The target is a DUF5606 domain-containing protein from Hydrotalea sp., possibly just one domain of it.

Target sequence: MEYRKLIAISGMSGLFELAGSKTDGAIVRSLDDNITKFVSSRVHHFSHIESIEIFTVRENVNLVEVFKAMDKSSEVIPSEKDPKAILNYFKKVYPEMDFDRVYASDMKKMVRWYGIIKQNDIAIELPELSDSEEVATEG

Starting minibinder: QRYRRVIRQLYRLLEEYDDDEGHFSFLFNMLRRYLRRRGLDQATAQAEARDILDAAVARYRRRRRRRRQ

Folding the sequences together gives this model.
């Protein structure tokens, strides 16, 4: 499954794969229990993980950049239940983050979502625009 | 003209997403960052990203209607 299909749903924990869109909701698959179901957009707000932006002391960055930094780091991933460990972790891994505007609850979600992404072997990648006709996928 | 290659790239992405509006926020921010890298200030990049995305979506939807008829 592709990173771009990841969604979070208000009032529901974990991550889901968007399997299909309908006028009044979406068909989603839970990455926790692999159950596919319809979820109403009248009751729930859907958030595309690819669209989430993170406050920094400069311009905001896409959440994917924080996950990429976590992939590159040798720091031990903290327990999502330990707010001090989480804060210290992100101060080392992504020090540009604006810790006055990124709350402990946001960082807890990042740790939890990162765990789910890695457990499901989901490649952390998004498309980028290029000025040239050459391939924009250089790594 | 100026953004012809960018619009082509956007068109390919719109085909992959199959015109799913849930992805428009990502496409907008991707465009805005591209324009910022080209040297536009934040307000200009934001306005031009919206204009480019709207035009690309409108063009994609017109071509899709023709193919389905």
């Amino acid at each position: 499954m592709e990173y771009r299909k990841l969604i979070a749903i208000s009032g529901m924990s974990g991550l889901f794969e968007l399997a299909g869109s309908k006028t009044d909701g979406a068909i989603v698959r839970s990455l926790d229990d692999n159950i596919t179901k319809f979820v109403s957009s009248r009751v729930h707000h859907f958030s595309h993980i690819e669209s989430i932006e993170i406050f920094t002391v400069r311009e905001n960055v896409n959440l994917v950049e924080v996950f990429k930094a976590m992939d590159k780091s040798s720091e031990v991933i903290p327990s999502e239940k330990d707010p001090k460990a989480i804060l210290n972790y992100f101060k080392k891994v992504y020090p540009e983050m604006d810790f006055d505007r990124v709350y402990a609850s946001d960082m807890k979600k990042m740790v939890r979502w990162y765990g789910i992404i890695k457990q499901n072997d989901i490649a952390i990648e998004l498309p980028e625009l290029s000025d040239s006709e050459e391939v924009a996928t250089e790594g | 003209q100026r953004y012809r290659r960018v619009i082509r790239q956007l068109y390919r992405l719109l085909e992959e997403y199959d015109d799913d509006e849930g992805h428009f926020s990502f496409l907008f921010n991707m465009l805005r960052r591209y324009l910022r890298r080209r040297g536009l200030d934040q307000a200009t990049a934001q306005a031009e990203a919206r204009d480019i995305l709207d035009a690309a979506v409108a063009r994609y939807r017109r071509r899709r209607r023709r193919r389905r008829q």

The site is largely acidic, with a hydrophobic stretch at target L126, P127 and L129. The binder's first two helices cover that stretch. Binder Y17, H23 and F26 gather around target E50 and S51, while binder R33, R36 and R38 pair with target E53, E59 and D131, respectively. All structures and binding effects here are computed, and none has been checked by experiment.

## Mutant 1: position 38

Changing R to Q at position 38 makes computed binding go down. This arginine on helix 2 forms a salt bridge with target D131, which neutral glutamine cannot do. The mutant has no reliable pose, so the lost charge is only a likely explanation. The starting design remains the current lead.

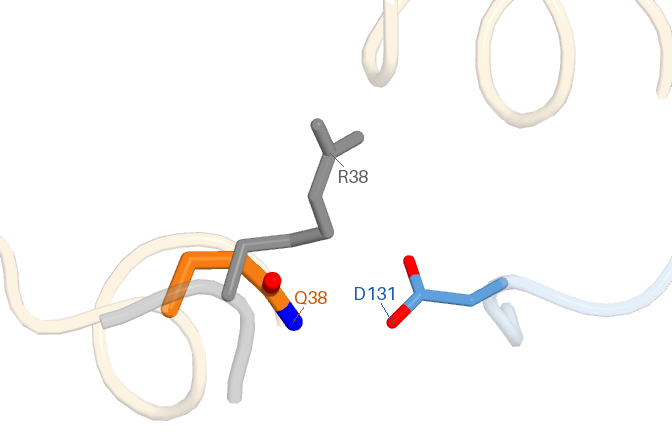
R to Q at position 38 beside target D131, with the old side chain gray, the new one orange and the target blue. Dashes in these pictures mark polar contacts in a single prediction; only those that persist from model to model count as bonds in the text.

## Mutant 2: positions 12 and 42

With R to D at position 12 and Q to R at position 42, the design ranks far lower. Neither original residue, on helices 1 and 3 respectively, touches the target consistently, and the mutant cannot be placed with confidence. The contacts offer no explanation.

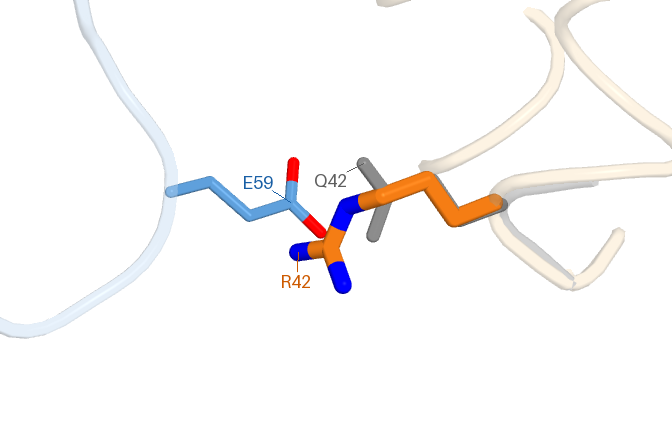
Q to R at position 42 near target E59, overlaid on the earlier pose.

## Mutant 3: positions 26 and 36

F to W at position 26, together with R to H at position 36, is predicted to bind much worse. Binder F26 nestles among target E50, S51, L126 and P127, and binder R36 pairs with target E59. No dependable pose emerges. Tryptophan may be too bulky, or mostly neutral histidine may forfeit the salt bridge.

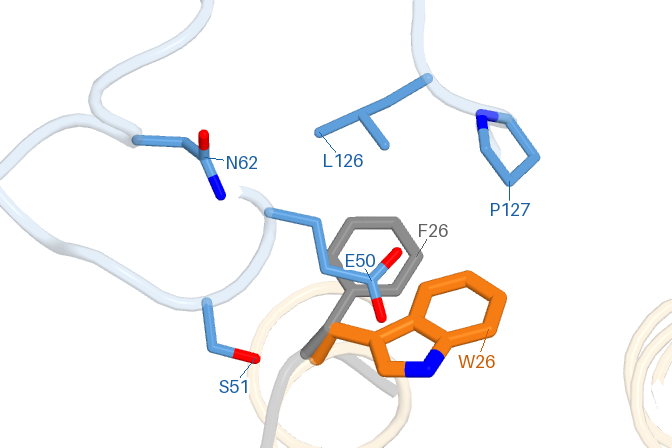
F to W at position 26 among target E50, S51, L126 and P127, overlaid on the earlier pose.

## Mutant 4: position 38

R to K at position 38 leaves computed binding essentially unchanged, and the current lead stays. Lysine keeps the salt bridge to target D131. Set beside the glutamine result, this suggests that positive charge matters more here than arginine's particular shape.

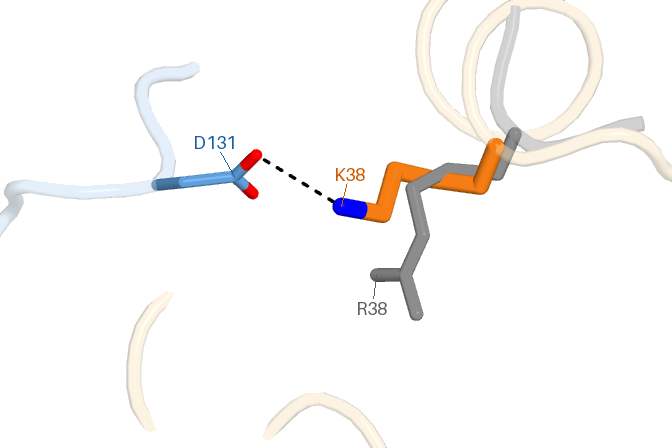
R to K at position 38 beside target D131.

## Mutant 5: position 18

The modelled interface improves with D to G at position 18, making this the current lead. Neither residue holds a contact from this binder loop, and binder F26 actually loses its packing against target S51. Glycine might ease the turn between helices, or shedding a negative charge might suit the acidic site, but the contacts show neither.

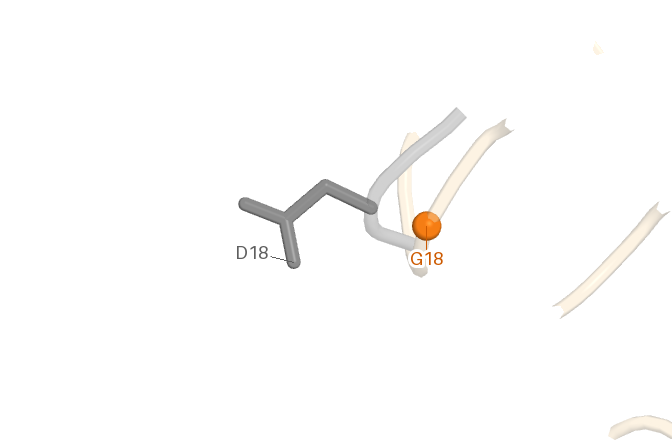
D to G at position 18, with no target residue close enough to draw.

## Mutant 6: positions 13 and 22

Computed binding goes down sharply with L to R at position 13 and G to S at position 22. Binder L13 rests on target P127; its replacement pairs with target E50 but sits near the like charge of target R4. Binder G22 grazes target H48, E50 and S51, whereas serine holds no contact. The pose shifts, and binder H23 trades target E50 for H48 and S51. Either mutation could be responsible.

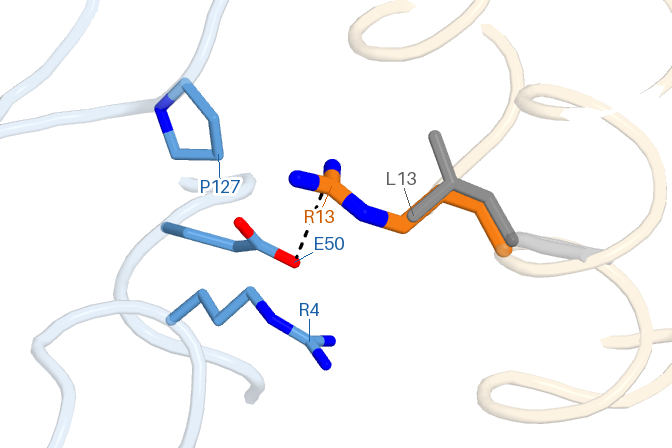
L to R at position 13 near target R4, E50 and P127, with the old binder overlaid on the new pose.

## Mutant 7: position 31

L to F at position 31 is predicted to bind better and joins G18 in the current lead. Both side chains pack from helix 2 against target L129, and the larger ring may fill that hydrophobic space more fully. Binder G22 gains a backbone hydrogen bond to target S51, and binder F26 regains its packing there, although binder R5 and M30 lose touch with target E133 and E128, respectively.

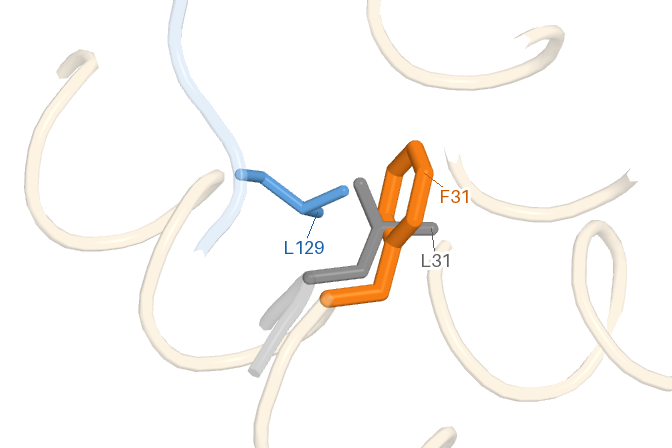
L to F at position 31 against target L129.

## Mutant 8: positions 21 and 30

With E to I at position 21 and M to R at position 30, the modelled interface deteriorates badly. Binder E21 has no lasting contact, and isoleucine only brushes target S41. Binder M30 lies against target L129; arginine keeps that contact, adds target P127 and pairs with target E50. The pose shifts, however, costing binder L13 its packing on target P127 and binder Y17 and G22 their hydrogen bonds to target E50 and S51. The new contacts apparently cannot compensate.

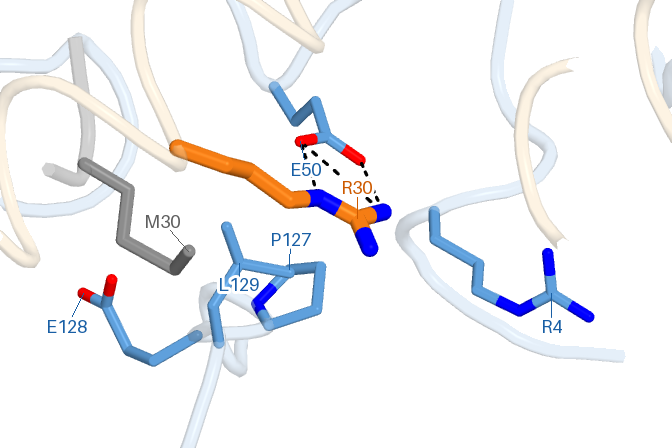
M to R at position 30 near target E50, P127 and L129.

## Mutant 9: position 50

R to E at binder position 50 ranks lower. This helix 3 position makes no consistent target contact with either side chain. A more negative binder may suit the acidic site less well, though no contact demonstrates that.

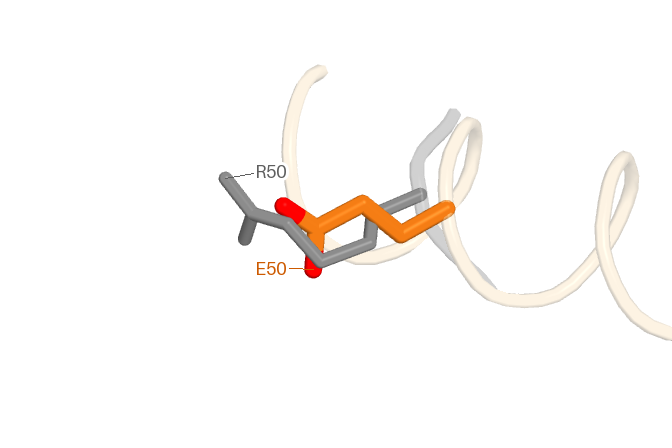
R to E at binder position 50, with no target residue in drawing range.

## Mutant 10: position 30

On its own, M to R at position 30 is predicted to bind far worse. Arginine touches target L126 as well as L129, but binder F26 loses its backbone hydrogen bond to target S51, and binder N29 leaves target E53. A charged group probably fits this hydrophobic patch poorly. This mutation alone could account for the drop in mutant 8.

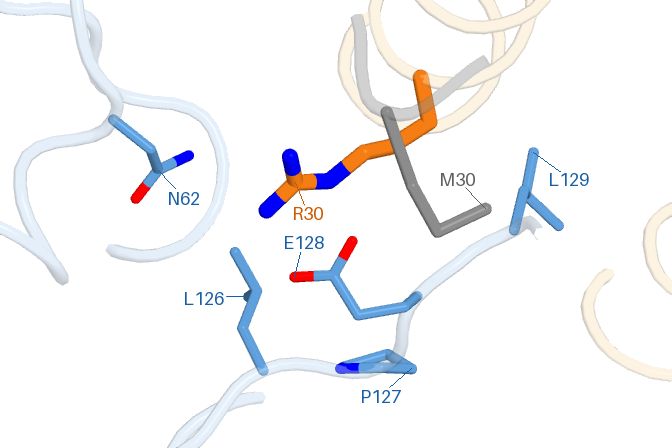
M to R at position 30 beside target L126 and L129.

## Mutant 11: positions 13 and 33

Combining L to I at position 13 with R to S at position 33 sends computed binding steeply down. Binder R33 pairs with target E53, hydrogen-bonds to the backbone of target N60 and packs against target V61. Serine is too short to do all that, while isoleucine may fit target P127 differently from leucine. The pose is uncertain, and the two effects cannot be separated.

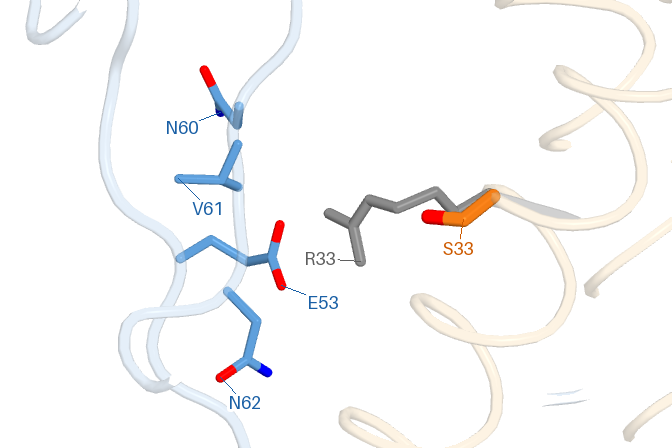
R to S at position 33 near target E53, N60 and V61, overlaid on the earlier pose.

## Mutant 12: position 10

The modelled interface deteriorates with L to I at position 10. Both residues only graze target L129, yet binder Y17 loses its hydrogen bond to target E50, and binder H23 its packing there. Isoleucine branches close to the backbone and may disturb how helix 1 sits.

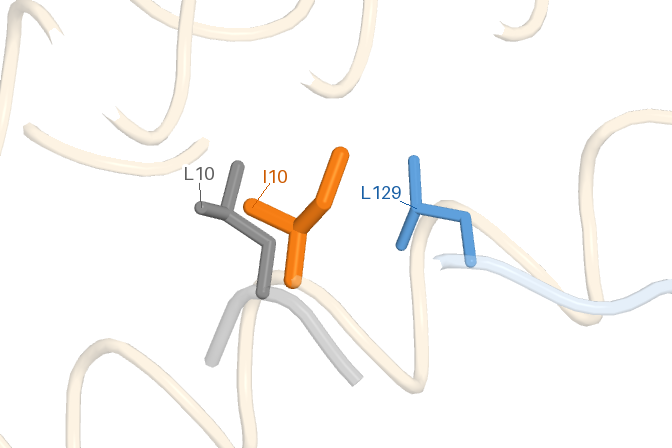
L to I at position 10 near target L129.

## Mutant 13: positions 6 and 20

V to L at position 6 with D to Q at position 20 ranks much lower. Binder V6 packs against target L129, while binder D20, in the loop, skims target L18, S21 and H48. Both replacements are longer and could crowd the interface, but without a trustworthy pose that is conjecture.

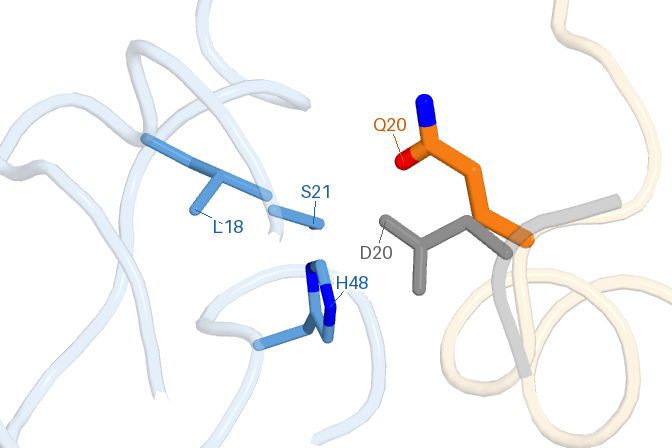
D to Q at position 20 near target L18, S21 and H48.

## Mutant 14: positions 34 and 38

Y to H at position 34 plus R to K at position 38 is predicted to bind much worse. Histidine still touches target L129 but loses tyrosine's packing and hydrogen bond with target D131, while lysine preserves the salt bridge to that aspartate. Since lysine alone makes little difference in the starting design, the lost tyrosine is the likelier cause.

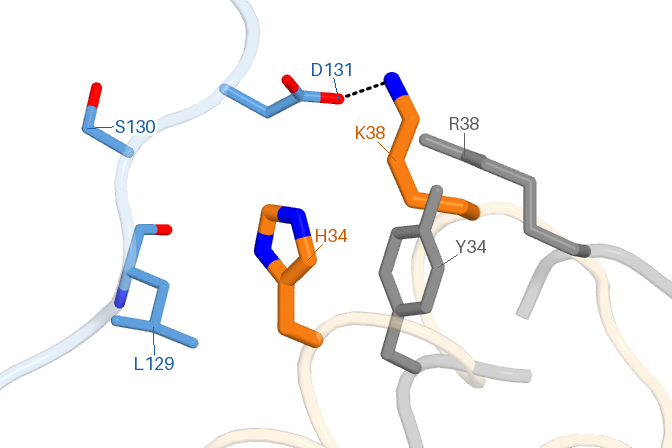
Y to H at position 34 and R to K at position 38 beside target L129, S130 and D131.

## Mutant 15: positions 25 and 42

With S to P at position 25 and Q to F at position 42, computed binding goes up, and both mutations enter the current lead. Proline packs against target S51, which serine only brushes, and its rigid ring may be tolerated this early in helix 2. Phenylalanine, like glutamine, hardly reaches target E59. Proline makes the visible gain in contact, but neither mutation is tested alone.

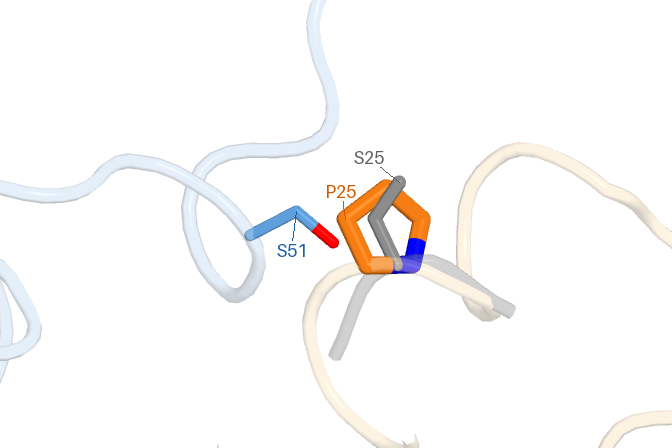
S to P at position 25 beside target S51.

## Mutant 16: position 53

L to Y at binder position 53 ranks far lower. Neither residue engages the target from helix 3, yet binder D20 loses a hydrogen bond to target H48, and binder H23 stops packing against target H48 and E50. The bulkier tyrosine may upset the binder's own packing, with the strain reaching the interface.

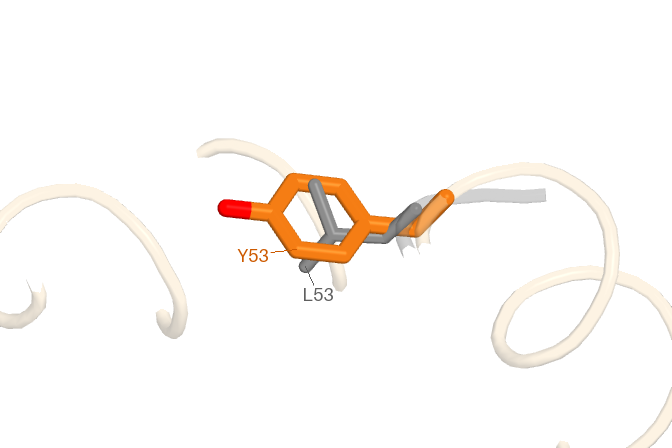
L to Y at binder position 53, with no target residue near enough to show.

## Mutant 17: positions 21 and 42

The modelled interface deteriorates greatly with E to I at position 21 and F to R at position 42. Binder E21 has no lasting contact, binder F42 only skims target E59, and the mutant finds no convincing pose. Both replacements also occur in earlier low-ranking pairs, but never alone, and the contacts leave the loss unexplained.

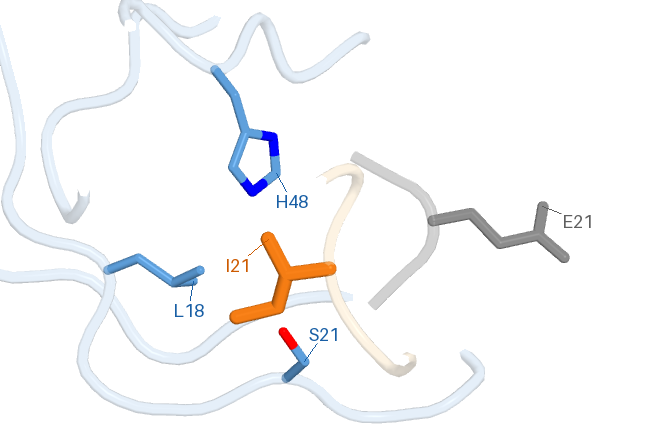
E to I at position 21 near target L18, S21 and H48, overlaid on the earlier pose.

## What the predictions favor

The best design is mutant 15, carrying G18, P25, F31 and F42. It is predicted to bind far better than the start, with a confidently modelled interface.

Final sequence: QRYRRVIRQLYRLLEEYGDDEGHFPFLFNMFRRYLRRRGLDFATAQAEARDILDAAVARYRRRRRRRRQ

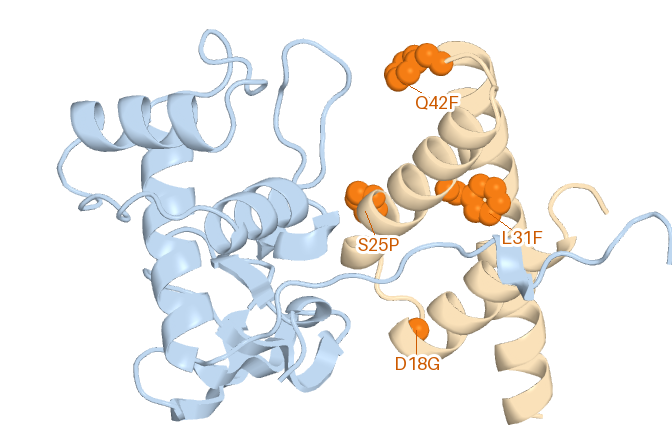
The final complex, with the target pale blue, the binder pale orange and the side chains that differ from the start as orange spheres.

The predictions favor a hydrophobic center: binder V6, M30, F31 and Y34 around target L129, with binder L13 and F26 against target P127. Phenylalanine is preferred to leucine at binder position 31, while arginine at 30 is best avoided. Beside this patch, binder Y17 and H23 hydrogen-bond to target E50, and binder G22, P25 and F26 fit closely against target S51. Several lower-ranking mutants lose contacts here, even after mutations elsewhere.

Around the edge, the models favor long, positive side chains: binder R33 for target E53, binder R32 and R36 for target E59, and arginine or lysine at binder position 38 for target D131, with tyrosine at 34 adding a hydrogen bond. Away from the interface, they prefer glycine to aspartate at binder position 18 and disfavor isoleucine at 10, glutamate at 50 and tyrosine at 53.